The target is 8-oxo-dGTP diphosphatase, an enzyme that breaks down an oxidized nucleotide before it can enter DNA. The site lies mostly on its C-terminal helices and the loop between them, where aromatic and aliphatic side chains sit among charged ones.

Target sequence: MKRVHIVAGIIFNPEKKQIYITKRPDHAHKGGFWEFPGGKVEKNESAVDAIERELFEEIGIHDLRSEVFQHFDFDYSDKALSFDFFVVHSFIGTPFCKEGQQGRWVNVENLADYSFPEANIPVVKSVMKHFYFEK

Our starting design is a 92-residue minibinder: SSEIERLLAAVRRTVAGSSNPRERARALRELIAVHERGEAEVRAAKAASGGDTDELDRQYVGLTQDKEKAKTKLLLAEDMTDEQFRRLVRRQ

Co-folded model of the target and the binder:
């Protein structure tokens, strides 16, 4: 099973109280789940370059000040994934979804009220623990 | 089914009424199990259907979404102090 490398952004607003999340418009099988914006790392691309490229392409932000927050592997029945989640502390641009997705700023303390895919559950817990409960 | 809906409502009340993280976690495990039963019922109904499954698909997605939220809340409850629990409950 080949492991696909994914990067995703935990994007804070300037007040550091809200995180930008997106919802795919796919209504077939997994429509309605929220996710952290991001995508696949391309061949010969660093994770840092990938998150900059992906966030620009998906939501129009760039010049990120970011750092790796959490890395983990996750195996679905049909694919193996490796994740690098970046905390994005600042950026240039105003996030907007370019391809029909919904985008939303959500308070960190409310993050567990949004439906994320199973692979994202540990990072949702870690984000809430680190940025809400441990403050 | 109406039985699943009644069970979900009852267990949600148990989650809402929990007074500490251990009680919350026990109730959330039950909530997840009821959602899994609901998912299995919808899968069986889809397999028996000879036609349009749009409503069954929506029901399945809803059950799965709520189950994943419950799983997130379970992980939090399993690792939460009493103080963190009180902060979370007051927010809700």
């Amino acid at each position: 099973m080949k492991r696909v490398h994914i990067v995703a952004g935990i994007i804070f607003n300037p007040e550091k109280k809200q995180i930008y999340i997106t919802k795919r418009p796919d209504h077939a099988h997994k429509g309605g789940f929220w996710e952290f914006p991001g995508g696949k790392v391309e061949k010969n691309e660093s994770a840092v370059d990938a998150i900059e490229r992906e966030l620009f392409e998906e939501i129009g932000i760039h010049d990120l000040r970011s750092e790796v927050f959490q890395h983990f592997d996750f195996d679905y029945s049909d694919k193996a994934l490796s994740f690098d989640f970046f905390v994005v502390h600042s950026f240039i641009g105003t996030p907007f979804c370019k391809e029909g997705q919904q985008g939303r700023w959500v308070n960190v303390e409310n993050l567990a009220d949004y439906s994320f895919p199973e692979a994202n559950i540990p990072v949702v817990k870690s984000v809430m623990k680190h940025f809400y409960f441990e403050k | 089914s109406s039985e699943i809906e009644r069970l979900l409502a009852a267990v949600r009340r148990t989650v809402a009424g929990s007074s500490n993280p251990r009680e919350r976690a026990r109730a959330l495990r039950e909530l997840i199990a009821v959602h899994e039963r609901g998912e299995a019922e919808v899968r069986a109904a889809k397999a028996a259907s000879g036609g349009d499954t749009d409503e069954l698909d929506r029901q399945y997605v809803g059950l799965t979404q709520d189950k994943e939220k419950a799983k997130t809340k379970l992980l939090l409850a399993e690792d939460m102090t009493d103080e963190q629990f009180r902060r979370l409950v007051r927010r809700q």

The binder's third helix runs from the target's Gly32 and Phe33, past the Tyr114–Pro117 loop, to Lys125 and Lys129. Its fourth helix meets the target's Tyr132 and Phe133. Every structure and binding effect here comes from prediction, with no laboratory measurement behind it. Mutations are always in the binder, and each mutant is compared with the best design so far, the template.

## Lys69→Glu/Leu75→Glu

This first mutant is predicted to bind far more weakly and has no reliable pose. In the template, Lys69 lies against the target's Asp113, Tyr114 and Ser115, while Leu75 rests on its Ile121 and Lys125. One glutamate may be repelled by Asp113 and the other may spoil a hydrophobic contact, but we cannot separate their effects.

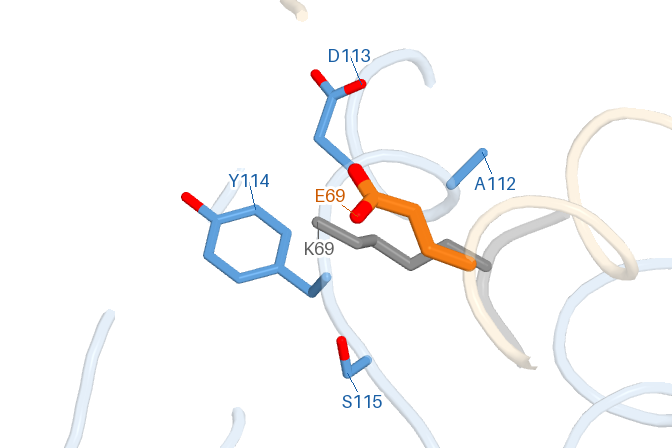
Lys69→Glu beside target Asp113, Tyr114 and Ser115, with the old side chain gray, the new one orange and the target's residues blue. Each close-up shows one of several predicted models, with close polar atoms joined by dashes; the description keeps to bonds found in a majority of the models.

## Gln84→Tyr

With Gln84→Tyr, predicted binding is much weaker, and the placement becomes uncertain. Gln84, on the fourth helix, leans on the target's Phe133. Pairing two aromatic rings sounds attractive, but tyrosine may be too bulky or rigid for this spot.

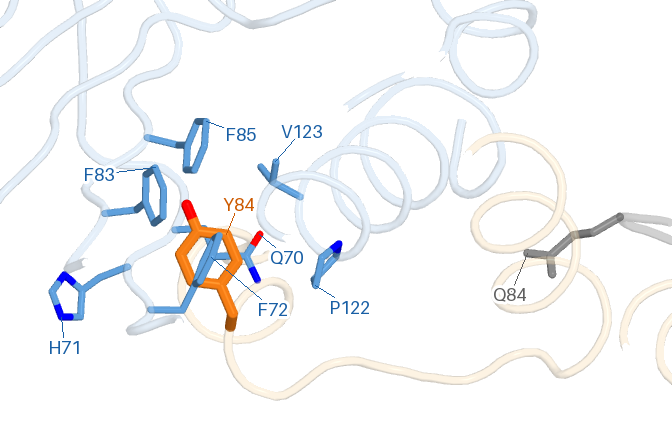
Gln84→Tyr, with the mutant laid onto the earlier pose and target residues including Phe72, Phe83 and Phe85 drawn.

## Glu68→Arg/Lys69→Asn

This pair is also predicted to bind far more weakly. The binder's Glu68 touches the target's Phe33 and Ile121 and sits near the like charge of Glu118, so arginine might seem a natural fit. Yet no convincing complex forms. Arginine may be too large, or asparagine may cover too little of the loop that Lys69 contacts.

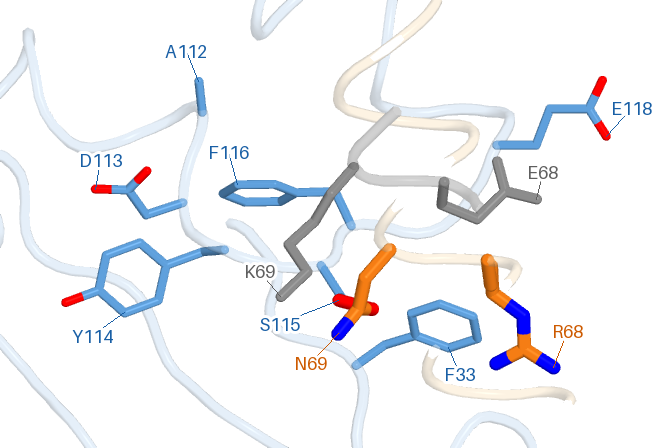
Glu68→Arg/Lys69→Asn near target Phe33, Asp113, Tyr114 and Glu118.

## Lys73→Phe/Leu88→Val

Here the prediction is much weaker binding, with no settled pose. The template's Lys73 touches target Ala112 and forms a salt bridge with Asp113, and its Leu88 meets target Phe133. Phenylalanine cannot make that bridge and valine has less reach, so either could be responsible.

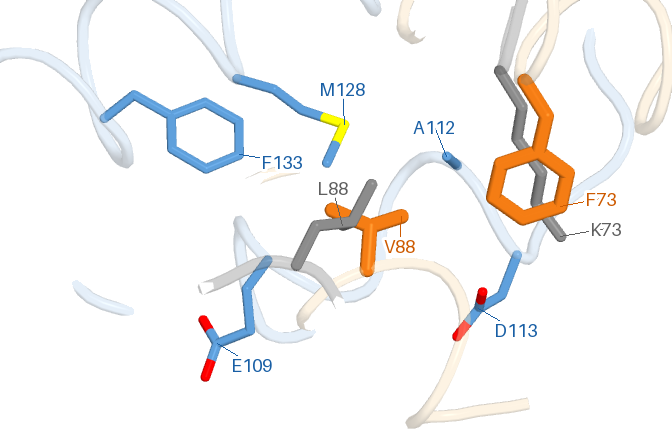
Lys73→Phe/Leu88→Val with target Ala112, Asp113, Met128 and Phe133.

## Lys73→Arg/Leu76→Phe

This mutant, too, is expected to bind far more weakly and cannot be placed reliably. Arginine keeps the positive charge facing target Asp113, although its shape differs. Leu76 nestles against the target's Lys125 and Met128, where a phenyl ring could be crowded.

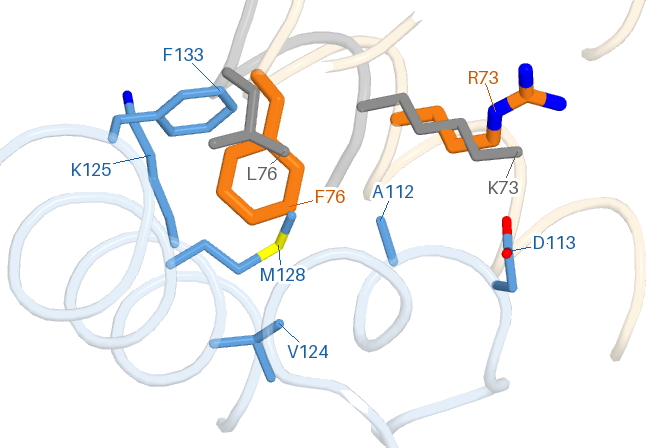
Lys73→Arg/Leu76→Phe near target Asp113, Lys125 and Met128.

## Gln65→Glu/Leu88→Ile

Modest as they look, these mutations are predicted to make binding much weaker, leaving the pose in doubt. Gln65 hydrogen-bonds to the backbone of target Gly32 and lies against Phe33 and Ser115. Glutamate brings a charge there and cannot donate a hydrogen bond, while isoleucine changes the shape presented to target Phe133. Either may matter.

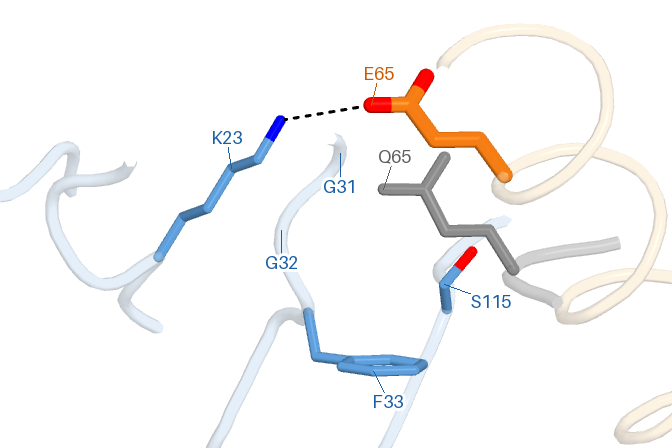
Gln65→Glu beside target Gly32, Phe33 and Ser115.

## Lys69→Ile/Gln84→Glu

This mutant is predicted to bind more tightly and becomes the template. Ile69 covers the same target residues as lysine did, Asp113, Tyr114 and Ser115, suggesting that a nonpolar side chain is enough. Glu84 stays on target Phe133 and adds a salt bridge to Lys129, while the binder's Glu68 slips off Ile121. Both mutations are plausible contributors.

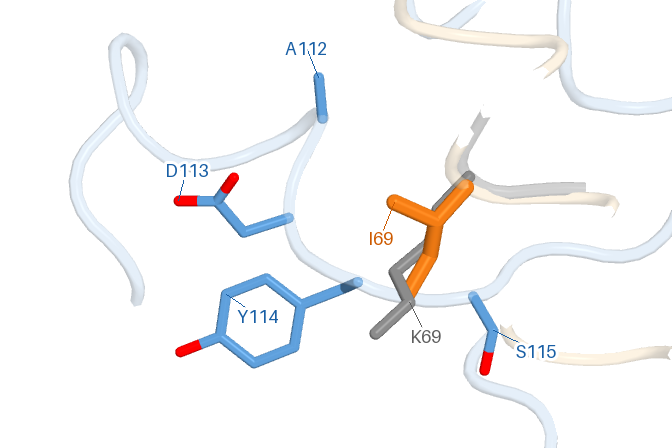
Lys69→Ile against target Asp113, Tyr114 and Ser115.

## Ile69→Ala

Trimming Ile69 to alanine is predicted to make binding far weaker. The methyl group only grazes target Ser115, and the contacts with Asp113 and Tyr114 disappear. The binder's Gln65 also loses its hydrogen bond to Gly32. Bulk at position 69 apparently helps seat this part of the helix, so we keep isoleucine.

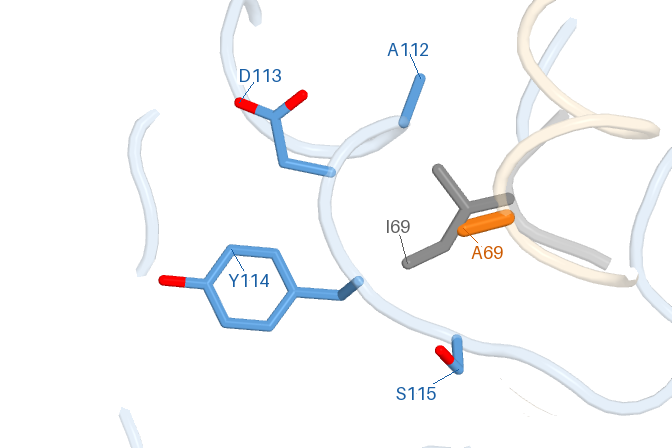
Ile69→Ala facing target Asp113, Tyr114 and Ser115.

## Gln92→Asn

Shortening the binder's last residue gives tighter predicted binding, and Asn92 joins the template. Neither glutamine nor asparagine makes lasting contact with the target. The neighboring Arg91 gains a salt bridge to target Asp113, so the effect may be indirect, but the contacts offer no firm explanation.

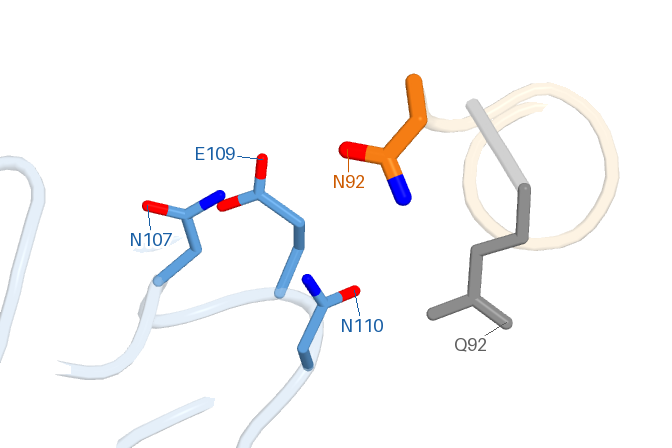
Gln92→Asn near target Asn107, Glu109 and Asn110, with the old binder laid onto the new pose.

## Leu76→Ile/Leu88→Tyr

This combination is predicted to bind more weakly, so both leucines stay. Each new side chain reaches further across the target: Ile76 adds Phe133 to Lys125 and Met128, and Tyr88 adds Met128 to Phe133. However, the binder's Arg87 stops resting on Tyr132, and its Arg91 trades bonds with Asn110 and Asp113 for bonds with Glu109 and Tyr132. The extra packing may come at the price of displacing the binder's tail.

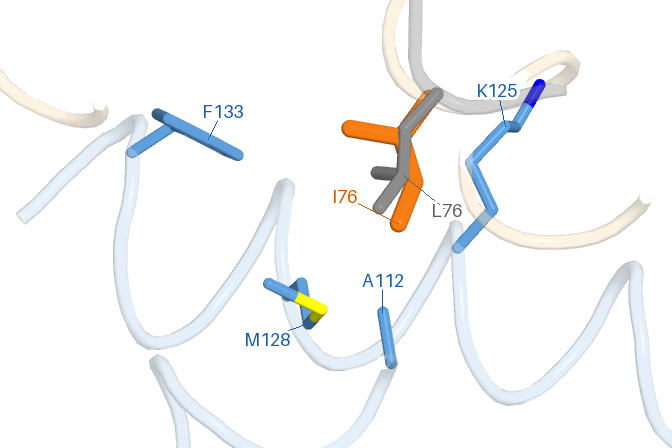
Leu76→Ile among target Lys125, Met128 and Phe133.

## Gln65→Leu/Glu68→Asn

Together these mutations are predicted to bind more tightly, and we carry both forward. Leu65 gives up the hydrogen bond to target Gly32 but lies against Gly32, Phe33 and Ser115, with a backbone hydrogen bond to Ser115. Asn68 keeps the Phe33 contact, regains Ile121 and hydrogen-bonds to the backbone of target Phe116. It also removes a negative charge from near Glu118.

Further along, the binder's Lys71 and Leu75 pick up contacts with target Ile121 and Pro122, respectively. The helix seems to sit more snugly, though the credit belongs to the pair.

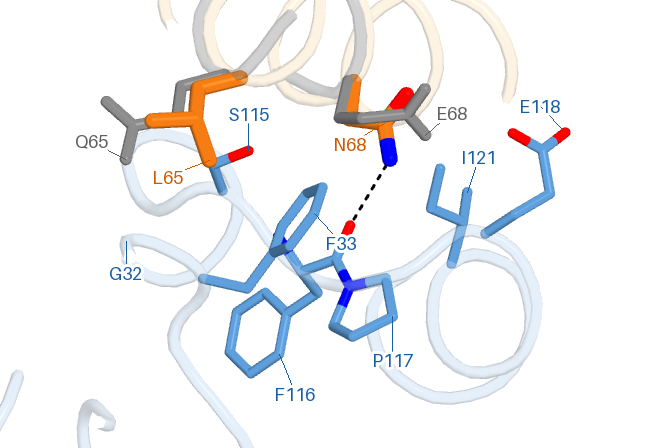
Gln65→Leu/Glu68→Asn against target Gly32, Phe33, Ser115, Phe116 and Ile121.

## Lys71→Arg/Arg87→Leu

Predicted binding is about the same, and the template stands. Arg71 preserves the salt bridge with target Glu118 but leaves Ile121. Leu87 still touches target Tyr132, without arginine's hydrogen bonds to the backbone of Tyr132 and Phe133, and the binder's Asp79 no longer packs against Lys125. Those hydrogen bonds appear dispensable, unless the two mutations offset each other.

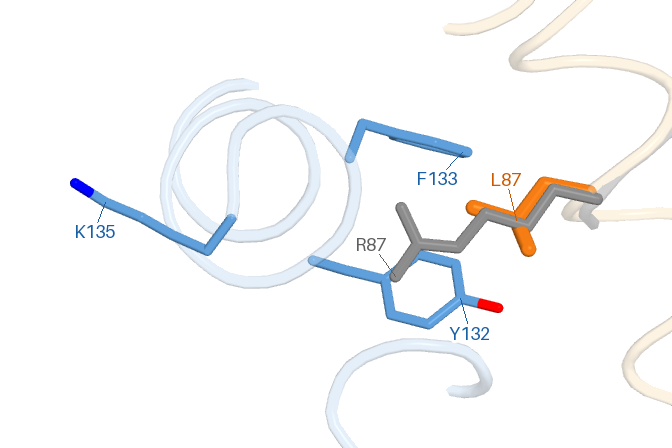
Arg87→Leu beside target Tyr132, Phe133 and Lys135.

## Glu84→Gln/Arg87→Met

Again the model predicts essentially unchanged binding, so neither mutation is adopted. Gln84 keeps target Phe133 but loses the bridge to Lys129, while Met87 replaces backbone hydrogen bonds with packing on Tyr132 and Phe133. This hints that Ile69 mattered more than Glu84 in their shared gain, although methionine could be compensating here.

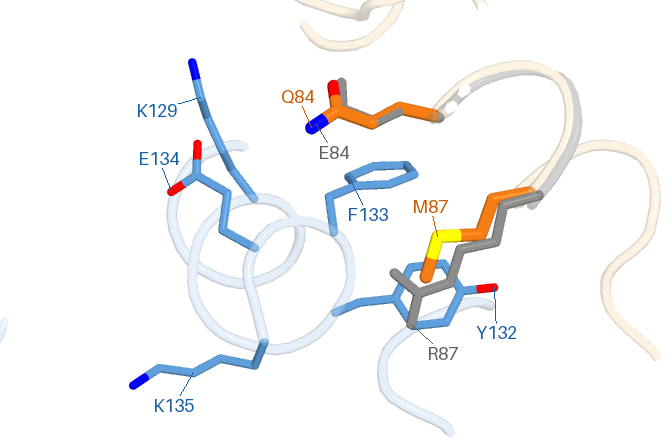
Glu84→Gln/Arg87→Met near target Lys129, Tyr132 and Phe133.

## Lys73→Phe/Leu76→Tyr

This mutant is predicted to bind far more weakly, and in a different pose. Phe73 lands on target Ile121, away from lysine's partners Ala112 and Asp113. Tyr76 meets Phe33 and Glu118 in place of Lys125 and Met128. Losing the salt bridge while adding bulky rings probably disfavors the original fit.

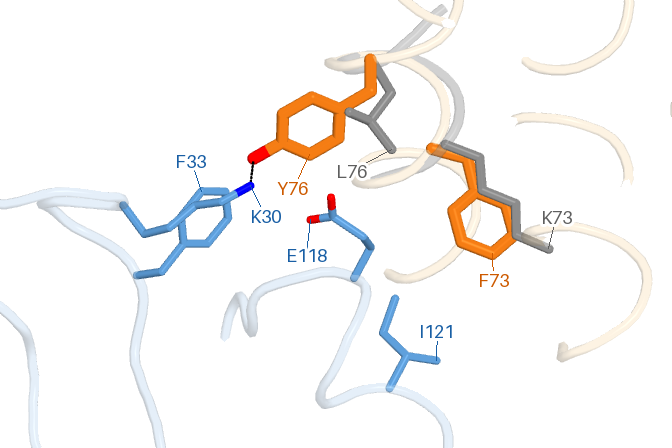
Lys73→Phe/Leu76→Tyr with target Phe33, Glu118 and Ile121, the old binder laid onto the new pose.

## Leu76→Met/Asp79→Lys

Much weaker binding is predicted here, with no dependable placement. The template's Asp79 forms salt bridges with target Lys125 and Lys129, so lysine would turn attraction into repulsion. That is the likelier cause, though methionine may also fit less well than Leu76 against target Met128.

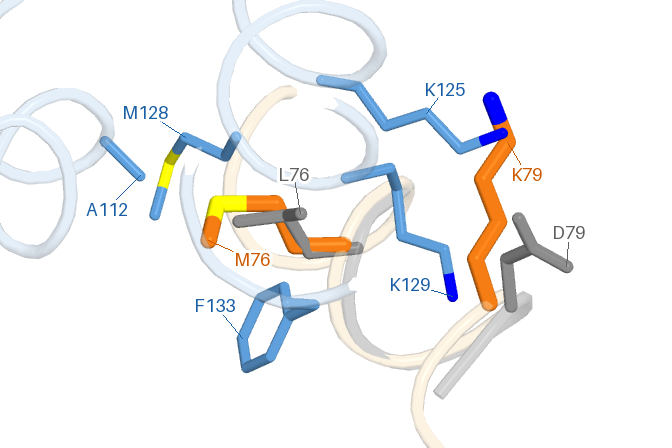
Leu76→Met/Asp79→Lys near target Lys125, Met128 and Lys129, with the mutant laid onto the earlier pose.

## Arg91→Glu

This charge reversal leaves predicted binding about where it was, and we retain arginine. Arg91 hydrogen-bonds to target Glu109 and Asn110 and bridges to Asp113, whereas Glu91 hydrogen-bonds to Tyr132 instead. The tail seems adaptable, which casts doubt on Arg91's bonds as the explanation for the earlier gain and loss.

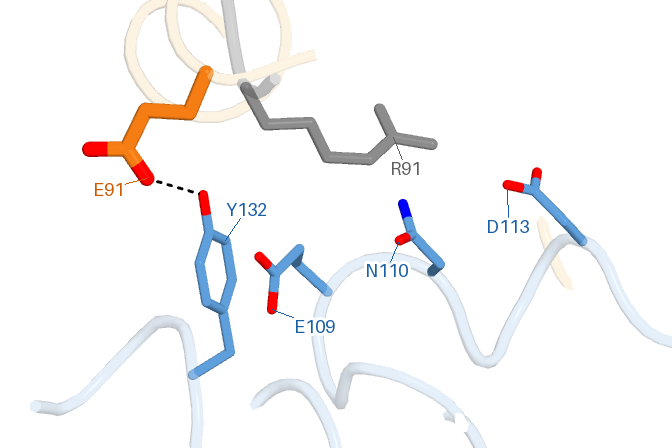
Arg91→Glu with target Glu109, Asn110, Asp113 and Tyr132.

## What the target wants

The best design carries Gln65→Leu/Glu68→Asn/Lys69→Ile/Gln84→Glu/Gln92→Asn. It has a confidently modelled interface and is predicted to bind far more tightly than the start.

Final sequence: SSEIERLLAAVRRTVAGSSNPRERARALRELIAVHERGEAEVRAAKAASGGDTDELDRQYVGLTLDKNIAKTKLLLAEDMTDEEFRRLVRRN

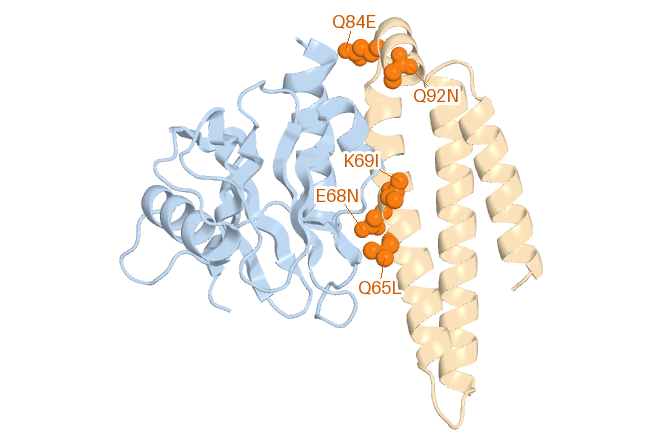
The final complex, with the target pale blue, the binder pale orange and the side chains that differ from the start as orange spheres.

The predictions favor an interface carried by the binder's third helix. It presents leucine at 65 to target Phe33, a small neutral hydrogen-bonding residue at 68 to the Phe116 backbone, and a substantial nonpolar side chain at 69 to Asp113–Ser115. Leucines at 75 and 76 cover the target's Ile121, Lys125 and Met128, and Leu88 on the fourth helix meets Phe133. Around these, the favored charges complement the target's: positive at 71 for Glu118, lysine at 73 for Asp113, and aspartate at 79 for Lys125 and Lys129. Binder positions 87 and 91 look more forgiving.

The clearest things to avoid are alanine at 69 and tyrosine at 84, each predicted to weaken binding greatly on its own. From paired mutations, and so with less certainty, the predictions also disfavor aromatic rings at 73 and 76, replacing Leu88, glutamate at 65, 69 or 75, and a positive charge at 79.